# Designing a nanobody against a carrier domain

The target is a carrier domain-containing protein from Alphaproteobacteria.

Target sequence: MASDKGEAEITAWCVAHLAKGLRRPAEKIDPQAKFTRLGVDSAMAVYLVAELEEWLGRELAPELAFEYPTIATLARHLAGEPD

Starting nanobody, numbered sequentially rather than by an antibody scheme: EVQLQASGGGLVQAGGSLRLSCAASGRTDGLDASAWFRQAPGKEREFVTAINSENGGPSYTDSVKGRFTISRDNAKNTVYLEMNSLKPEDTAVYYCATFGFESYGDGHLSPAEAYWGQGTQVTVSS

Every effect on binding described here comes from computed structures, not from laboratory measurements.

## The binder's CDR2 and CDR3 loops

Problem: A mutant combines Glu54 to Arg, Asn55 to Ser, Pro111 to Gly and Ala112 to Ile. Is predicted binding increased, decreased or unchanged?

Solution: Decreased sharply, with no reliable pose. Glu54 forms a salt bridge with target Lys34, which arginine may repel. But Pro111 and Ala112 also touch the target, at Tyr68 and Glu67, so the blame cannot be assigned.

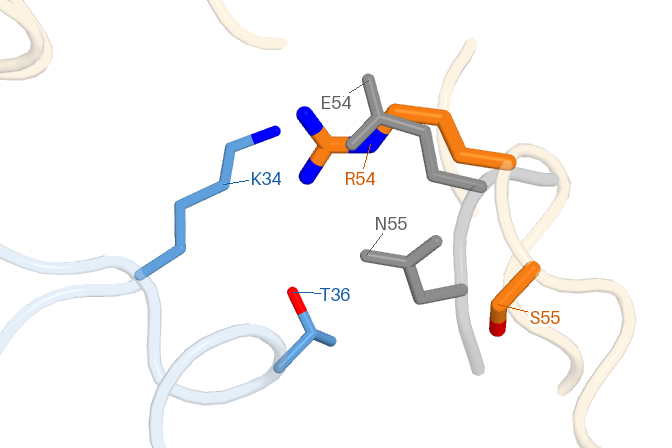
Glu54 to Arg and Asn55 to Ser on the earlier pose, with old side chains gray, new ones orange, and target Lys34 and Thr36 blue. Throughout, dashed lines are the polar contacts of just the one model drawn; the discussion ignores those that don't recur across predictions.

Problem: Do Phe99 to Pro, Phe101 to Leu, Leu109 to Ile and Pro111 to Ser undermine the starting design's predicted binding?

Solution: Yes, severely. All four original residues touch the target, and without them no dependable pose emerges. Phe99 lies against target Glu63, Phe66 and Glu67, a surface proline probably cannot cover.

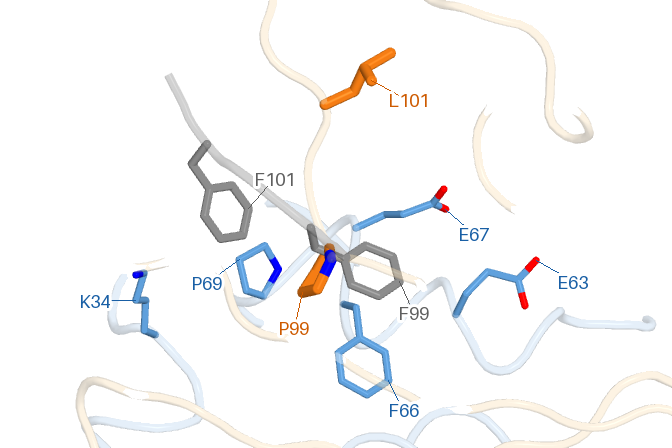
Phe99 to Pro and Phe101 to Leu on the earlier pose, near target Lys34, Phe66 and Glu67.

Problem: How do Asn52 to Ser, Glu54 to Ala, Phe101 to Tyr and Ala114 to Gly alter the modelled interaction?

Solution: It is diminished, and the binder sits differently. Tyr101 hydrogen-bonds to the backbone of target Phe66, and Gly114's backbone to target Glu63, but position 54 loses its salt bridge. New hydrogen bonds do not guarantee a better design.

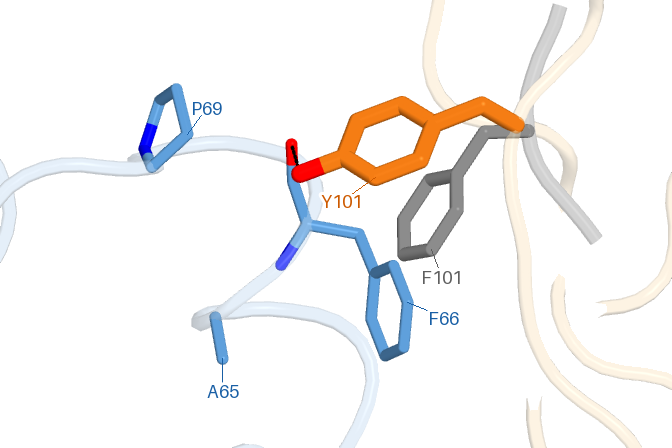
Phe101 to Tyr near target Phe66 and Pro69, with the old binder laid onto the new pose.

## Around target Phe66 and Glu67

Problem: Would Ala35 to Ile be expected to raise or lower binding?

Solution: Lower it, by a lot. Ala35's methyl group rests against target Phe66, whereas the mutant finds no convincing pose. A branched side chain probably crowds the ring.

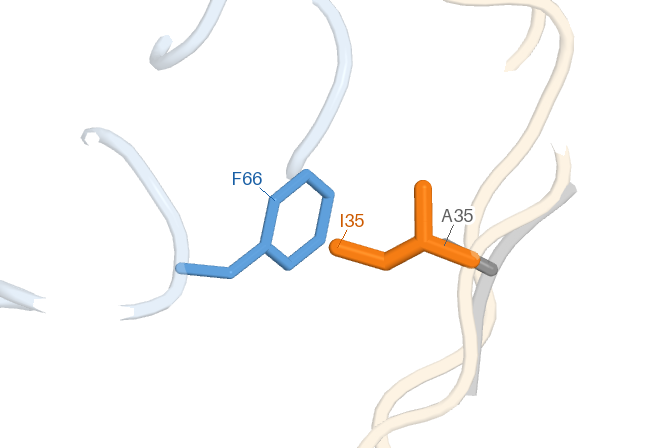
Ala35 to Ile on the earlier pose, beside target Phe66.

Problem: True or false: Ala50 to Thr, Phe101 to Leu, Leu109 to Thr and Pro111 to Leu would cost predicted binding.

Solution: True, much is lost, and the pose becomes uncertain. Ala50 also touches target Phe66, so threonine may crowd it, though three CDR3 contacts change at the same time.

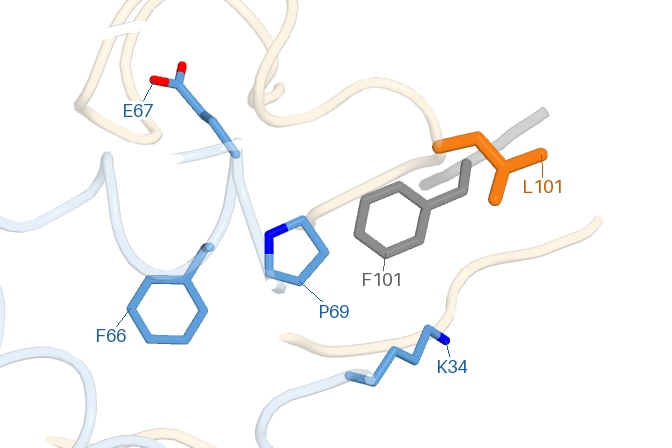
Phe101 to Leu on the earlier pose, near target Lys34 and Pro69.

Problem: Classify predicted binding after Ala112 to Trp as increased, decreased or unchanged.

Solution: Greatly decreased, with no trustworthy pose. Ala112 nestles against target Glu67, and their backbones share a hydrogen bond. Tryptophan's double ring is probably too big to allow that close approach.

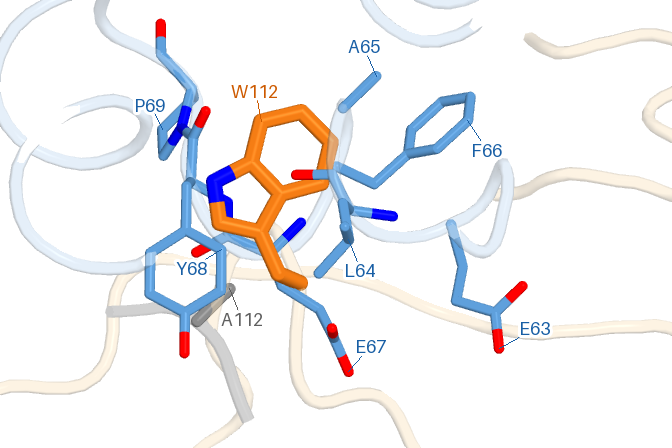
Ala112 to Trp on the earlier pose, near target Glu67 and Pro69.

## CDR3 and the surface near target Pro69

Problem: Does Phe101 to Gly undermine what the starting design is predicted to do well?

Solution: No, it builds on it, and becomes the best design so far. Phe101's contacts with target Lys34 and Pro69 vanish, and binder Tyr104 now meets Pro69. Binder Leu109 leaves Lys34, and Ala114 leaves target Glu67. Fewer contacts do not explain a gain, but glycine may let the loop settle more comfortably.

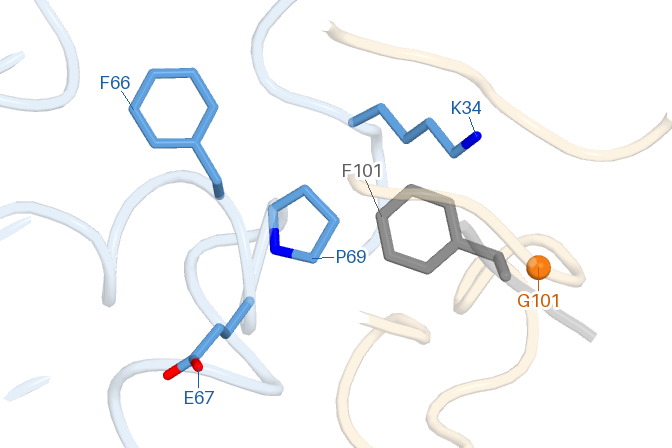
Phe101 to Gly near target Lys34 and Pro69.

Problem: How does Ala112 to Val alter the modelled interaction?

Solution: It leaves it about the same, so the mutation is not kept. Valine preserves the backbone bond to target Glu67 and reaches target Pro69, while binder Tyr104 loses that contact and binder Ala33 gains one with target Phe66. The site seems to accept a modest increase in size.

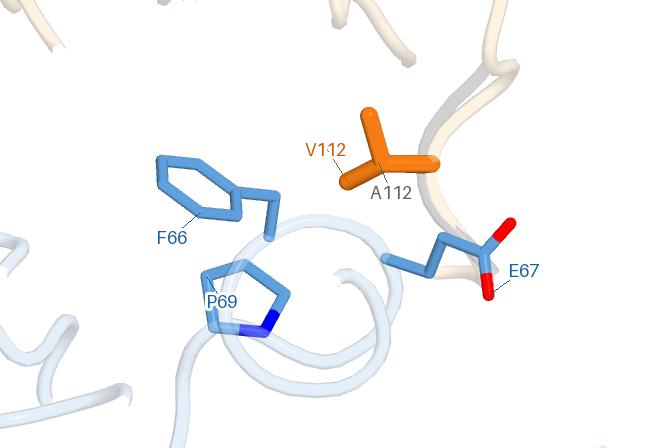
Ala112 to Val beside target Glu67 and Pro69.

Problem: Relative to the best design so far, should Asp32 to Asn, Glu54 to Asp, Phe99 to Gly and Pro111 to Leu raise or lower predicted binding?

Solution: Lower it steeply, leaving no reliable pose. The mutant removes the charge that pairs Asp32 with target Lys34 and shortens Glu54, which now hydrogen-bonds to target Thr36. It also strips Phe99's ring and replaces Pro111 beside target Tyr68. Any of these could matter.

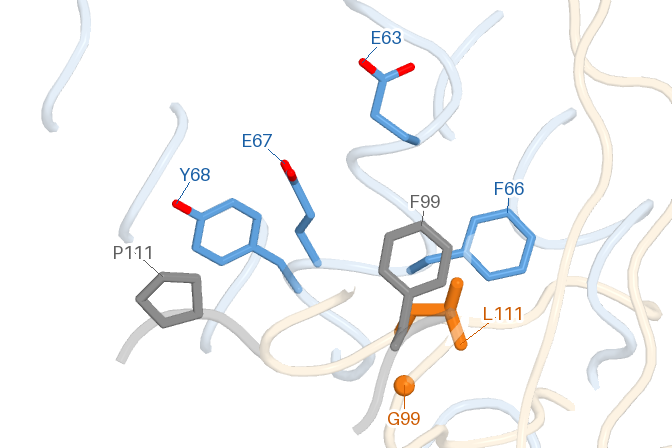
Pro111 to Leu and Phe99 to Gly on the earlier pose, near target Phe66 and Tyr68.

Problem: True or false: Asn52 to Arg, Tyr104 to Arg, Gly107 to Ile and Leu109 to Arg would cost predicted binding.

Solution: True, and heavily; the binder cannot be placed with confidence. Tyr104 hydrogen-bonds to target Glu67's backbone and touches target Pro69 and Thr73, while the others only graze the target. Arg109 might be repelled by target Arg76, but nothing isolates that effect.

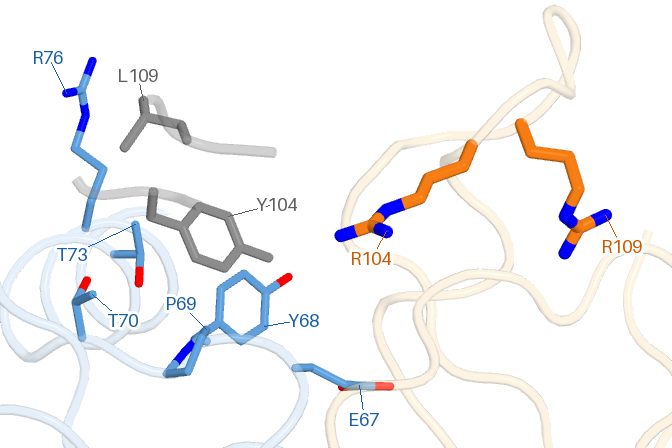
Tyr104 to Arg and Leu109 to Arg on the earlier pose, near target Pro69, Thr73 and Arg76.

Problem: Is predicted binding increased, decreased or unchanged by Gly105 to Trp?

Solution: Decreased markedly, with no settled pose. Gly105 has no lasting target contact, so lost contacts are not the explanation. The loop may need flexibility here, or lack room for tryptophan.

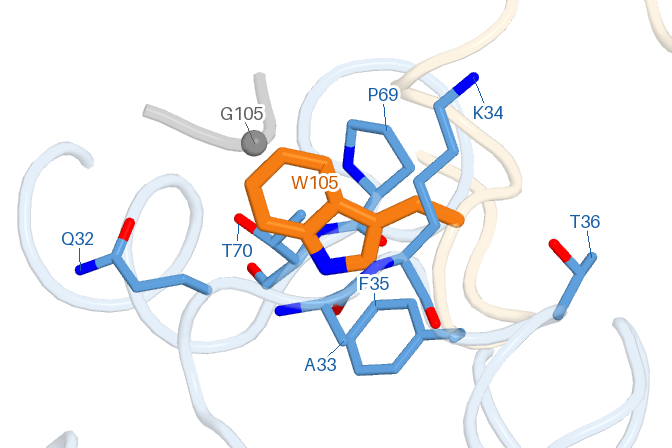
Gly105 to Trp on the earlier pose, near target Lys34 and Pro69.

Problem: Do Thr28 to Val, Tyr104 to Arg, Ser110 to Lys and Ala112 to Val undermine the predicted binding of the best design so far?

Solution: No, they improve it, and all four join Gly101 in the new best design so far. Val112 holds target Glu67 and Pro69, while the other three make no stable contact. Elsewhere, binder Ala33 meets target Phe66, Asn52 hydrogen-bonds to target Ser42, and Ala114 returns to Glu67. Added positive charge may suit this acidic target, but no single mutation earns the credit; Val112 alone made little difference.

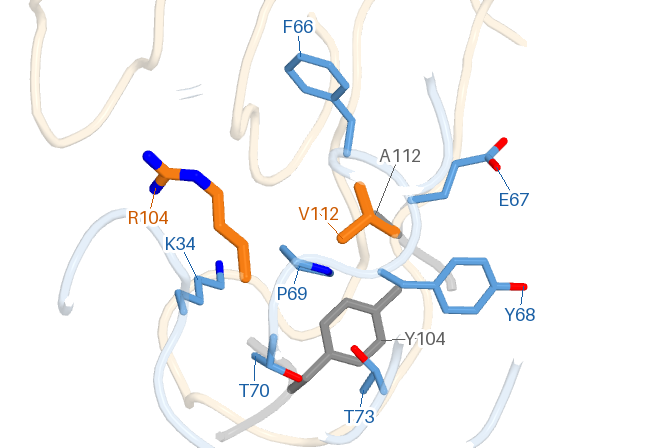
Ala112 to Val and Tyr104 to Arg near target Glu67, Pro69 and Thr73.

## The central patch and its polar rim

Problem: How do Ala50 to Ser, Asn55 to Asp, Phe99 to Tyr and Gly107 to Leu alter the modelled interaction?

Solution: It is greatly diminished, with no credible pose. Ala50 and Phe99 both touch target Phe66, where added hydroxyls may be awkward to bury. Asn55, which hydrogen-bonds to target Thr36's backbone, also loses its donor group.

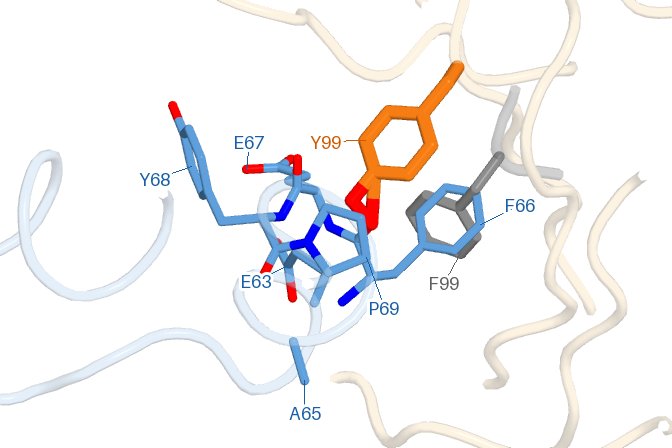
Phe99 to Tyr near target Glu63, Phe66 and Glu67.

Problem: Would Asp32 to Tyr, Ala35 to Val, Ser59 to Arg and Phe99 to Trp be expected to raise or lower binding?

Solution: Lower it drastically; no firm pose remains. All four enlarge residues already touching the target, so crowding is plausible. Little Ser59, for example, fits against target Asp41 and hydrogen-bonds to the backbone of target Ser42 and Ala43.

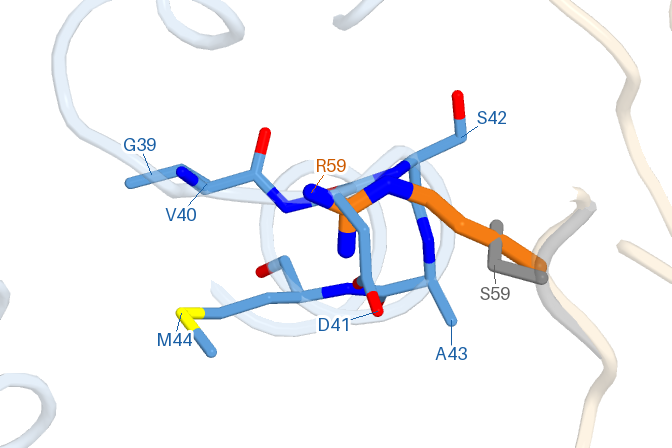
Ser59 to Arg on the earlier pose, near target Asp41, Ser42 and Ala43.

Problem: True or false: Asn52 to Ile, Gly107 to Ser, Lys110 to Glu and Pro111 to Asp would cost predicted binding.

Solution: True, a great deal, and the pose is unresolved. Isoleucine cannot make Asn52's hydrogen bond to target Ser42, and Pro111 no longer offers its ring to target Tyr68. Two new acids may also be unwelcome near an acidic surface.

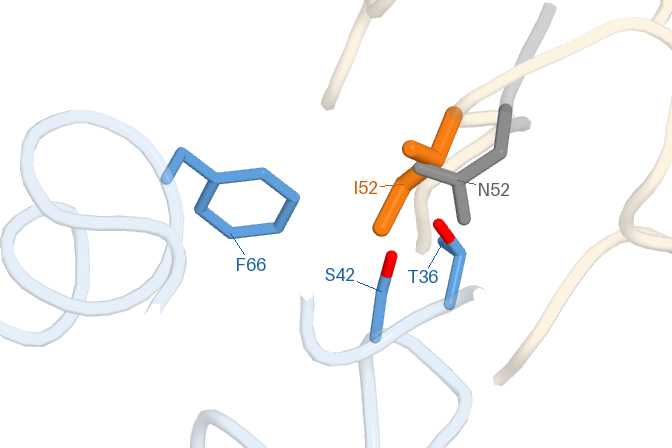
Asn52 to Ile on the earlier pose, near target Thr36 and Ser42.

Problem: Classify predicted binding after Asp32 to Ser, Phe99 to Tyr, Leu109 to Phe and Ala114 to Leu as increased, decreased or unchanged.

Solution: Strongly decreased, without a dependable pose. Serine cannot form the salt bridge with target Lys34. The other mutations add bulk against target Phe66, Thr73 and Glu67, perhaps more than fits.

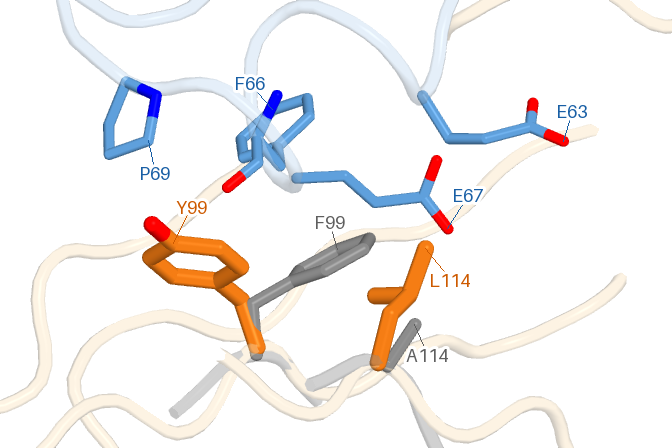
Phe99 to Tyr and Ala114 to Leu on the earlier pose, near target Phe66 and Glu67.

Problem: Do Ala35 to Gly, Phe99 to Tyr, Gly105 to Arg and Val112 to Phe undermine predicted binding?

Solution: Yes, badly, and no clear pose survives. Gly35 gives up the methyl that touches target Phe66, while Phe112 may crowd target Glu67, as tryptophan seemed to. The other two mutations could also contribute.

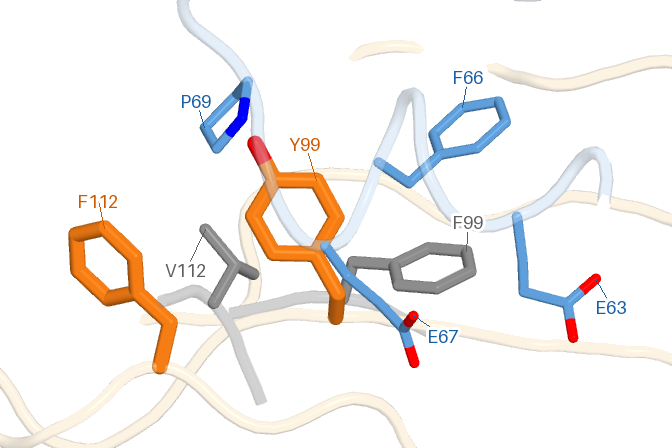
Phe99 to Tyr and Val112 to Phe on the earlier pose, near target Glu67 and Pro69.

Problem: How does Glu102 to Pro alter the modelled interaction?

Solution: It is diminished. Glu102 has no persistent contact, whereas proline brushes target Phe66 and the pose shifts. Binder Glu44 moves away from like-charged target Glu53, yet that relief is not enough. Proline's rigid backbone may distort CDR3.

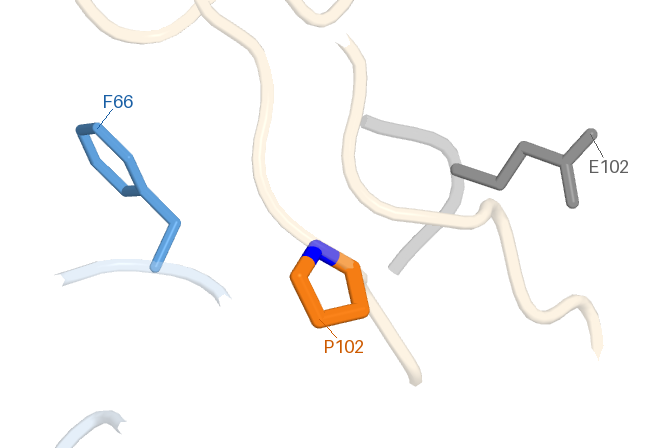
Glu102 to Pro near target Phe66, with the old binder laid onto the new pose.

## What this target wants

The best design overall carries Thr28 to Val, Phe101 to Gly, Tyr104 to Arg, Ser110 to Lys and Ala112 to Val. Its predicted binding is far better than the starting design's, and its modelled interface is confident.

Final sequence: EVQLQASGGGLVQAGGSLRLSCAASGRVDGLDASAWFRQAPGKEREFVTAINSENGGPSYTDSVKGRFTISRDNAKNTVYLEMNSLKPEDTAVYYCATFGGESRGDGHLKPVEAYWGQGTQVTVSS

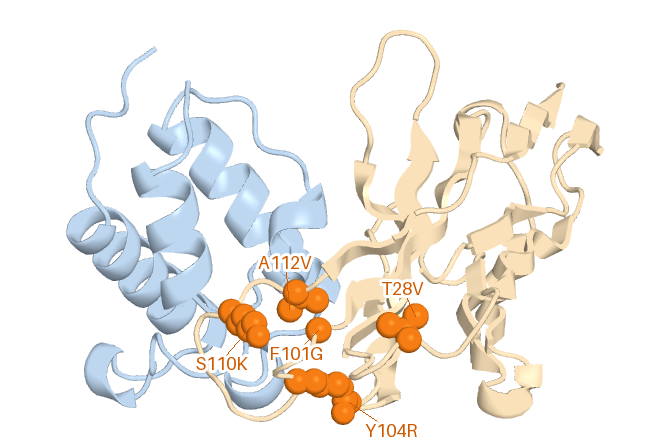
The final complex, with the target pale blue, the binder pale orange and the changed side chains as orange spheres.

The predictions favor enclosing target Phe66 with small and aromatic side chains: binder Ala33, Ala35 and Ala50 alongside Phe37, Phe47 and Phe99. Every mutant that replaced Phe99 did far worse, though each carried other mutations too.

Around that patch, the favored design pairs binder Asp32 with target Lys34 and binder Arg45 with target Glu63. Compact polar Asn52, Asn55 and Ser59 hydrogen-bond to target Thr36, Ser42 and Ala43. The framework contacts, including Trp116 against target Glu63, were never varied.

In CDR3, the predictions favor glycine at 101, Pro111 against target Tyr68, and alanine or valine at 112, preserving the backbone bond to target Glu67. They argue against bulky side chains at binder positions 35, 105 and 112, and against proline at 102.